Biochemist: The target is 15-hydroxyprostaglandin dehydrogenase [NAD(+)] from Aculeata.

Its sequence, possibly a single domain, is MSIEGKIALITGGANGIGFCTARKLLRNGAKAVALLDLGDSGGESAAADLNNEFGKDRAIFIVCDVSKSEQLKESFKKIIDTYESLDILVNIAGIMDDADWEIMVDVNYKGIVQATILGLHTMGRYKGGNGGTIVNMSSVAGLEGIPIAPIYGGTQYAIVGFTQSLKHYHEKTGIRMLTICPGLTTTAMAARFMSSKEHAMDLLDEETAAAAMASMQKQPPEHVATAIIQLIEHGKNGAIFVIENNQPAYAVEVPSYSTLKVPI

The starting minibinder is SLRERIYNVLRDTAENLGVRELTPEEEKALEKELQEKAGLSKKEAWSFATFYSFLAGGNDPFFSVEKVVDDWLKSIR

Backbone model:
Amino acid sequence: MSIEGKIALITGGANGIGFCTARKLLRNGAKAVALLDLGDSGGESAAADLNNEFGKDRAIFIVCDVSKSEQLKESFKKIIDTYESLDILVNIAGIMDDADWEIMVDVNYKGIVQATILGLHTMGRYKGGNGGTIVNMSSVAGLEGIPIAPIYGGTQYAIVGFTQSLKHYHEKTGIRMLTICPGLTTTAMAARFMSSKEHAMDLLDEETAAAAMASMQKQPPEHVATAIIQLIEHGKNGAIFVIENNQPAYAVEVPSYSTLKVPI
Amino acid sequence: SLRERIYNVLRDTAENLGVRELTPEEEKALEKELQEKAGLSKKEAWSFATFYSFLAGGNDPFFSVEKVVDDWLKSIR
Repeated sequence: MSIEGKIALITGGANGIGFCTARKLLRNGAKAVALLDLGDSGGESAAADLNNEFGKDRAIFIVCDVSKSEQLKESFKKIIDTYESLDILVNIAGIMDDADWEIMVDVNYKGIVQATILGLHTMGRYKGGNGGTIVNMSSVAGLEGIPIAPIYGGTQYAIVGFTQSLKHYHEKTGIRMLTICPGLTTTAMAARFMSSKEHAMDLLDEETAAAAMASMQKQPPEHVATAIIQLIEHGKNGAIFVIENNQPAYAVEVPSYSTLKVPI
Repeated sequence: SLRERIYNVLRDTAENLGVRELTPEEEKALEKELQEKAGLSKKEAWSFATFYSFLAGGNDPFFSVEKVVDDWLKSIR
């Protein structure tokens, strides 16, 4: 898919991977980006920075809590009222907070489900739209269980399953359903997790945490944004890209469960 | 203000050491300064020093001491 002339919506767009993705979309010729984030995210300044770099009217900010369905509906309406179309939805909003796990489920999974439903209804050919692309952010923790954040990992697995289920409707919707799975990335979300000792299950000890982290090399959010651009331009419907350890992106497939059988 | 006291400690750290991941010794020194000059508890100082060091080591071209302080203050609410 060519990014030239496209309208993109990025949740979690004021910071981290979301901001870097919005910036790279504009650098690759997107007509405009809409940044959705919380009211205290600095999103007005983020949009202003993009407009200063790329020219007038290239970025807008909309205050939106993705866990709140009415705020998401209002946000999608505003984008259509402003640009008359939407071509690319990138769902990046997320938190990593096993202490506040109920809120984490609402943001990480319910939020993606709500935004994706609105994206399907807005862009889907079966609803009179032109088709498009949806990128849902999961994690390497959505592909393999991690002991340091099991509740977070559960939300990431749910995103992979949800996105893979929707790929079967591409002919009807005209929408590619794509997944990006980052490894450890230097964002405020990851920093918050690293700087907190609160956990809901009281199972994690220092040795287990250190062992899990020893195998991970952190990477800048721009590295992940580069992989998201590659995924949008070149990813086949249902593609899953992994971007980790500051290495080039690679694609994976979820195996059919029947190929994994073992003797009872 | 608490924000301003934390900011001043971090600005001095960034000026003296440069923006990069801190060594364990540098983290302990920052923790001590945060307790003494900004009035953070021992737990808060550890949390902030860990938060700052992780982000400072990330090679982010948009790194800002002000943003790190603001993000950390939001994270402990």

All structures, and all verdicts on whether an edit strengthens, weakens or preserves binding, are computed rather than measured.

The first trial changes binder Lys67 to Tyr in helix 4, where the lysine hydrogen-bonds to target Asn15. Is this a gain-of-affinity substitution?

Structural biologist: No, it reduces predicted affinity, so Lys67 stays. The tyrosine also hydrogen-bonds to Asn15, and binder Asp71 even gains a salt bridge with target Arg192. The contacts don't explain the loss.

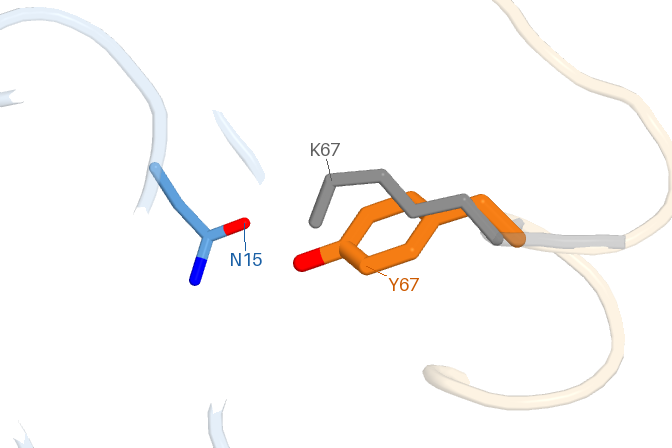
Binder Lys67 to Tyr beside target Asn15, with the old side chain gray, the new one orange and the target's residue blue. Each close-up shows one of several predicted models, with close polar atoms joined by dashes; the text goes by what most predictions agree on, which may be fewer bonds.

Biochemist: Binder Phe51, in helix 3, rests against target Ala191, Arg192 and Ser195. Would you keep a Phe51 to Asp variant or drop it?

Structural biologist: Drop it; predicted binding suffers badly, and no reliable bound arrangement emerges. Aspartate probably fails to cover this stretch of target helix, and burying its charge would mean giving up favorable contacts with water.

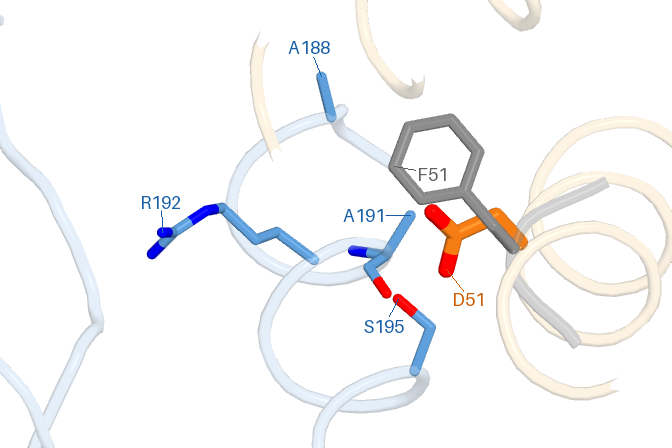
Binder Phe51 to Asp, laid onto the earlier design's pose, with target Ala188, Ala191, Arg192 and Ser195.

Biochemist: Binder Phe62 sits in a loop and leans on target Arg23. With Phe62 to Asp, does the binder become less sticky toward the target?

Structural biologist: No, it is predicted to become stickier, and this variant becomes the parent sequence on which further edits are made. Asp62 forms a salt bridge with Arg23, and binder Asp60 now touches target Pro220. Pairing with the arginine's positive charge apparently outweighs any repulsion from nearby target Glu222.

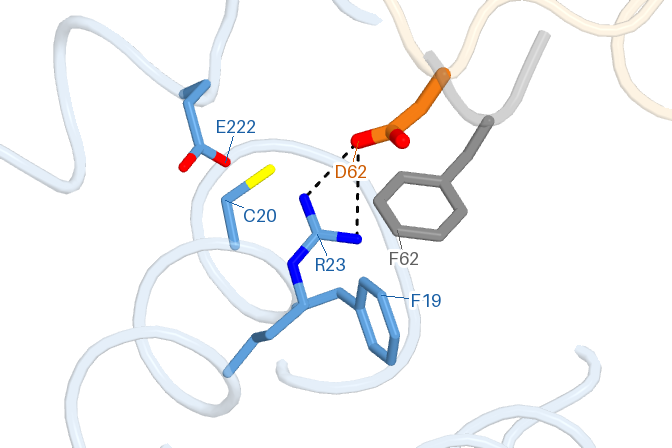
Binder Phe62 to Asp, with target Phe19, Cys20, Arg23 and Glu222.

Biochemist: Binder Phe48, in helix 3, makes no lasting contact with the target. Is Phe48 to Ala a gain-of-affinity substitution?

Structural biologist: Yes, computed affinity improves, and Ala48 joins the parent sequence. Alanine has no steady target partner either, so contacts offer no explanation. It favors helices and might help helix 3 settle into position, but that is conjecture.

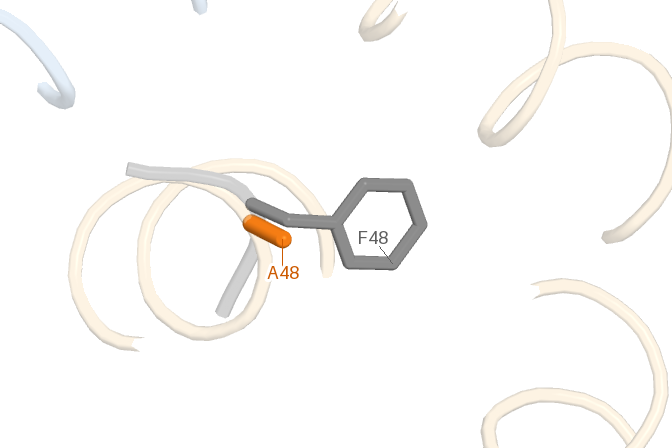
Binder Phe48 to Ala, with no target residue close enough to be drawn.

Biochemist: The next trial combines Phe51 to His, Gly57 to Gln and Gly58 to Tyr in binder helix 3. In the parent sequence, Phe51 lies against target Ala188, Ala191, Arg192 and Ser195. Gly57 grazes target Lys218, and Gly58 brushes target Thr186, Gln219 and Pro220. Keep or drop?

Structural biologist: Drop it; modelled binding is far weaker, and the binder cannot be placed with confidence. Histidine is smaller and more polar than phenylalanine, while large side chains may not fit where the glycines approach the target. No single edit can be blamed.

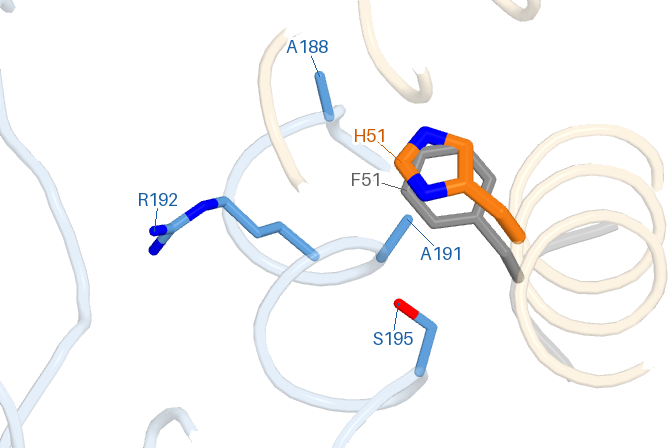
Binder Phe51 to His, with target Ala188, Ala191, Arg192 and Ser195.

Biochemist: Binder Phe54, in helix 3, nestles among target Leu184, Thr186, Ala190, Ala191, Met194 and Lys218. Does Phe54 to Val make the binder less sticky?

Structural biologist: Yes, much less sticky in the prediction, so Phe54 stays. Valine reaches only Ala191 and Met194. It is hydrophobic too, but seems too short to fill this largely nonpolar site, and its branching near the backbone is less suited to a helix.

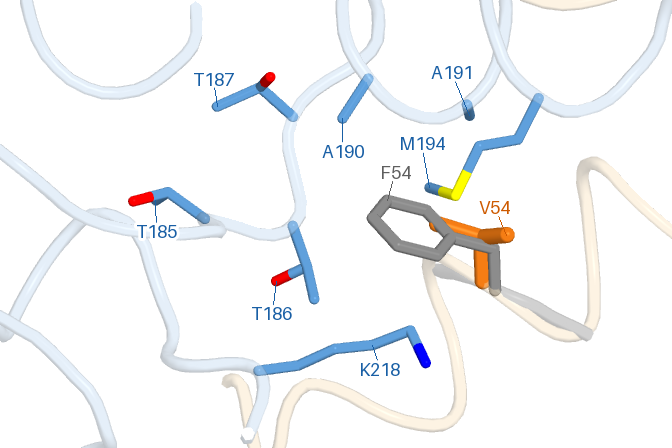
Binder Phe54 to Val, with target residues including Thr186, Ala190, Ala191, Met194 and Lys218.

Biochemist: Binder Phe51 to Asp comes up again, now alongside Asp62 and Ala48. The ring it replaces covers target Ala188, Ala191, Arg192 and Ser195. Is it a gain-of-affinity substitution in this setting?

Structural biologist: No, it sharply reduces predicted affinity, and the parent sequence stands. Again there is no trustworthy pose. The gains elsewhere apparently cannot offset putting a small, charged group where a broad hydrophobic face fits.

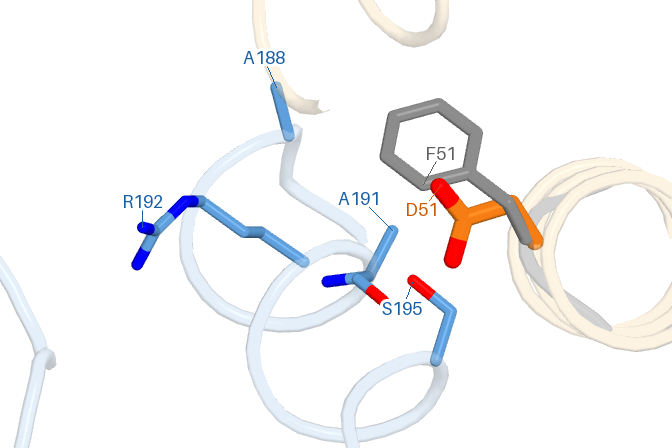
Binder Phe51 to Asp, superimposed on the parent sequence's pose, with target Ala188, Ala191, Arg192 and Ser195.

Biochemist: Now take binder Ser47 to Tyr and Thr50 to Tyr in helix 3, with Lys67 to Thr in helix 4. Ser47 hydrogen-bonds to the backbone of target Ser195, Thr50 sits against target Met194 and Ser195, and Lys67 hydrogen-bonds to target Asn15. Would you keep this variant?

Structural biologist: Drop it; binding is expected to suffer greatly, and the binder's placement becomes uncertain. Two bulky rings may hold helix 3 away from a surface that small side chains approach closely, sacrificing the backbone hydrogen bond. Their effects cannot be separated from each other or from that of Thr67.

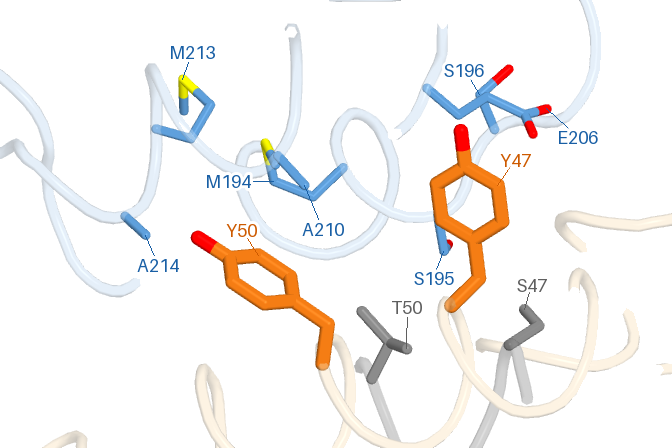
Binder Thr50 to Tyr and Ser47 to Tyr, with target residues including Met194, Ser195, Ser196 and Met213.

Biochemist: Another trial combines binder Phe51 to Trp, Leu55 to Met and Lys67 to Gln. Phe51 covers target Ala188, Ala191, Arg192 and Ser195. Leu55, a turn along helix 3, touches target Thr186, Thr187 and Ala191, and Lys67 has its hydrogen bond to target Asn15. Does the binder become less sticky?

Structural biologist: No, it is modelled as stickier, and all three edits enter the parent sequence. Trp51 and Met55 keep their predecessors' partners, Gln67 only skims Asn15, and binder Trp46 loses its contact with target Lys197. The larger ring and flexible methionine may fit the same surface more closely, though this trial alone cannot assign credit. The hydrogen bond to Asn15 appears dispensable here.

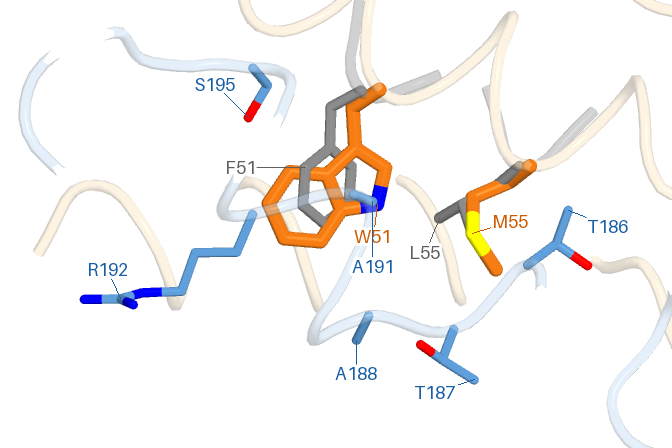
Binder Phe51 to Trp and Leu55 to Met, with target Thr186, Thr187, Ala188, Ala191, Arg192 and Ser195.

Biochemist: Binder Asn8, in helix 1, has no regular partner on the target. Is Asn8 to Arg a gain-of-affinity substitution?

Structural biologist: No, predicted affinity is essentially unchanged, and Asn8 stays. Arginine finds no steady partner either, so its extra length and charge probably have nothing on the target to act on.

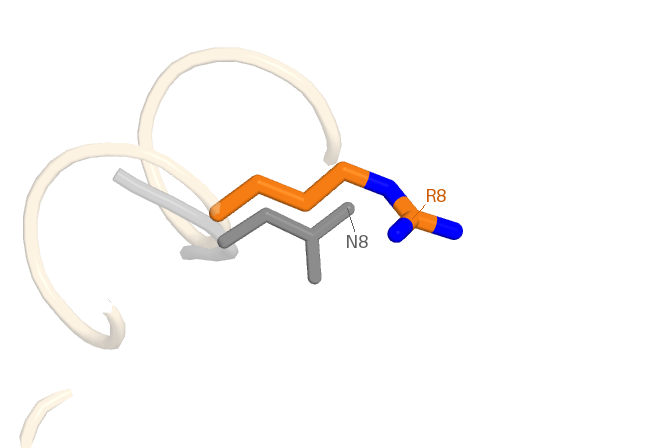
Binder Asn8 to Arg, with no target residue near enough to show.

Biochemist: Binder Trp51 spans target Ala188, Ala191, Arg192 and Ser195. Would you keep or drop Trp51 to Met?

Structural biologist: Drop it; computed binding falls steeply. Methionine retains Ala191 and Ser195 but loses Ala188 and Arg192, which both phenylalanine and tryptophan can reach. That suggests hydrophobicity alone is insufficient, and that this patch needs the breadth of an aromatic ring.

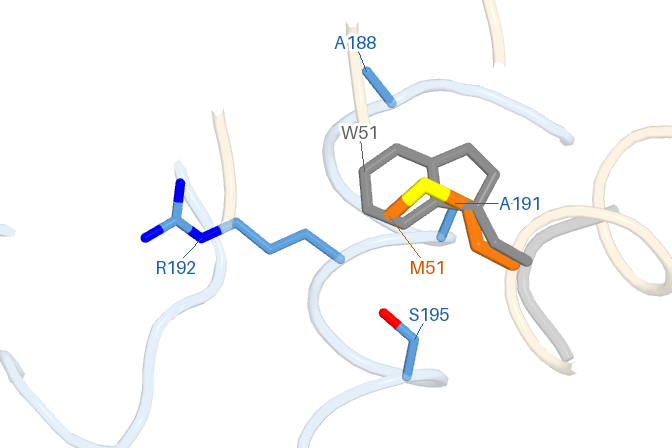
Binder Trp51 to Met, with target Ala188, Ala191, Arg192 and Ser195.

Biochemist: In the binder's loop, Asp62 pairs with target Arg23 while lying near the like-charged target Glu222. With Asp62 to Glu, is the binder less sticky?

Structural biologist: No, it is predicted to be about equally sticky, and the parent sequence retains Asp62. Glutamate makes the same salt bridge and has the same acidic neighbor. The negative charge seems to matter more than the exact reach.

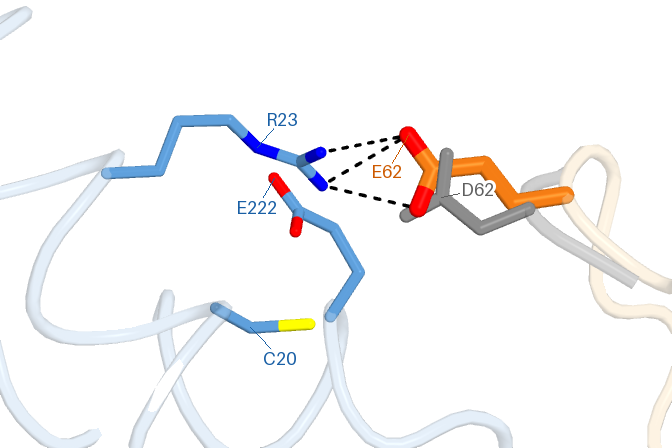
Binder Asp62 to Glu, with target Cys20, Arg23 and Glu222.

Biochemist: Next are binder Trp51 to Tyr, Phe54 to Glu and Lys74 to His together. Trp51 covers its patch around target Ala191 and Arg192, while Phe54 occupies the site including target Leu184 and Met194. Lys74, in helix 4, lies against target Asp40, forming a salt bridge with it and a hydrogen bond to its backbone. Does this combination gain affinity?

Structural biologist: No, it greatly reduces modelled affinity, and none of the edits is kept. No dependable complex is predicted. A charge in Phe54's nonpolar site is a plausible cause, but the smaller ring at 51 or loss of the lysine's salt bridge could contribute. Tyrosine at 51 cannot be judged on its own.

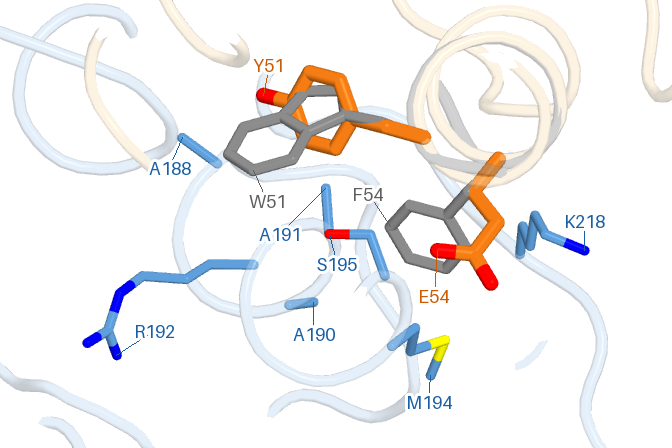
Binder Phe54 to Glu and Trp51 to Tyr, laid onto the parent sequence's pose, with target residues including Ala191, Arg192, Met194 and Lys218.

Biochemist: Binder Met55 contacts target Thr186, Thr187 and Ala191. Would you keep or drop Met55 to Leu, which restores the starting residue?

Structural biologist: Drop it; predicted binding suffers. Leucine touches the same residues, and binder Ser47 even adds packing against target Ser195, so the list of partners doesn't account for the loss. This edit does isolate position 55: with Trp51 and Gln67 present, methionine is preferred, perhaps because its unbranched chain adapts better to the surface.

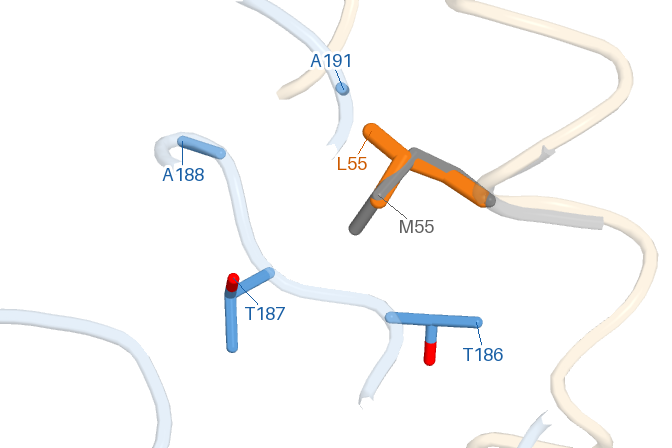
Binder Met55 to Leu, with target Thr186, Thr187, Ala188 and Ala191.

Biochemist: Binder Glu21, in a loop, forms a salt bridge with target Lys218. Does Glu21 to Val leave the binder less sticky?

Structural biologist: Yes, less sticky by the prediction, so Glu21 stays. Valine makes no sustained target contact, and binder Lys74 loses its packing against target Asp40. Removing the charge pair with Lys218 is the likeliest cause.

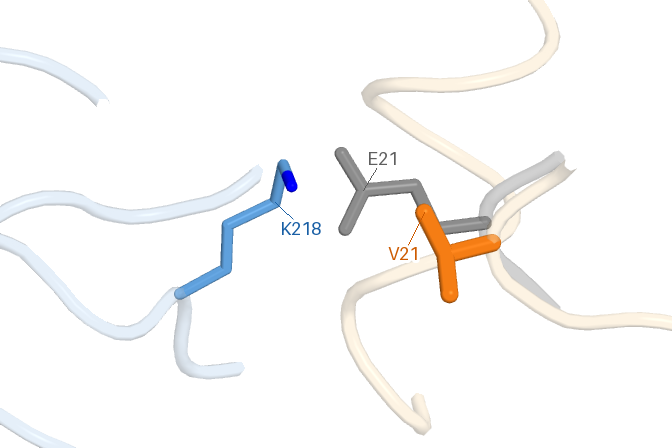
Binder Glu21 to Val, with target Lys218.

Biochemist: Which design ranks best overall?

Structural biologist: The one carrying Phe48 to Ala, Phe51 to Trp, Leu55 to Met, Phe62 to Asp and Lys67 to Gln. Its predicted binding is far better than that of the starting design, and its interface is modelled with confidence.

Its sequence is SLRERIYNVLRDTAENLGVRELTPEEEKALEKELQEKAGLSKKEAWSAATWYSFMAGGNDPDFSVEQVVDDWLKSIR

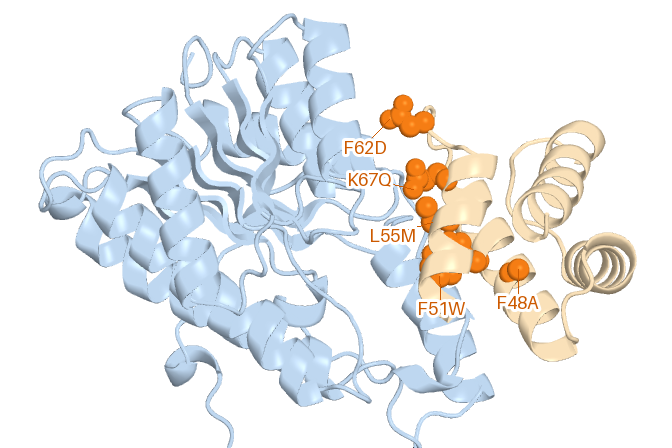
The whole final complex, with the target pale blue, the binder pale orange and side chains that differ from the start as orange spheres.

Biochemist: What does this target want from a binder?

Structural biologist: The predictions favor a hydrophobic face on binder helix 3, set against the target's stretch from Leu184 to Ser195. That means a broad aromatic ring such as tryptophan at 51, phenylalanine at 54, and methionine over leucine at 55. Around this core they favor complementary charges: binder Glu21 for target Lys218, and either acidic residue at binder 62 for target Arg23. Alanine is preferred to phenylalanine at binder 48, despite making no steady contact.

The best design also keeps binder Lys74 against target Asp40 and small residues at binder 47, 50, 57 and 58, though these positions change only in combined edits, so their individual needs are less certain. The predictions argue against tyrosine at binder 67, against removing the charge at 21, and most strongly against replacing the rings at 51 and 54 with acidic or smaller, nonaromatic side chains.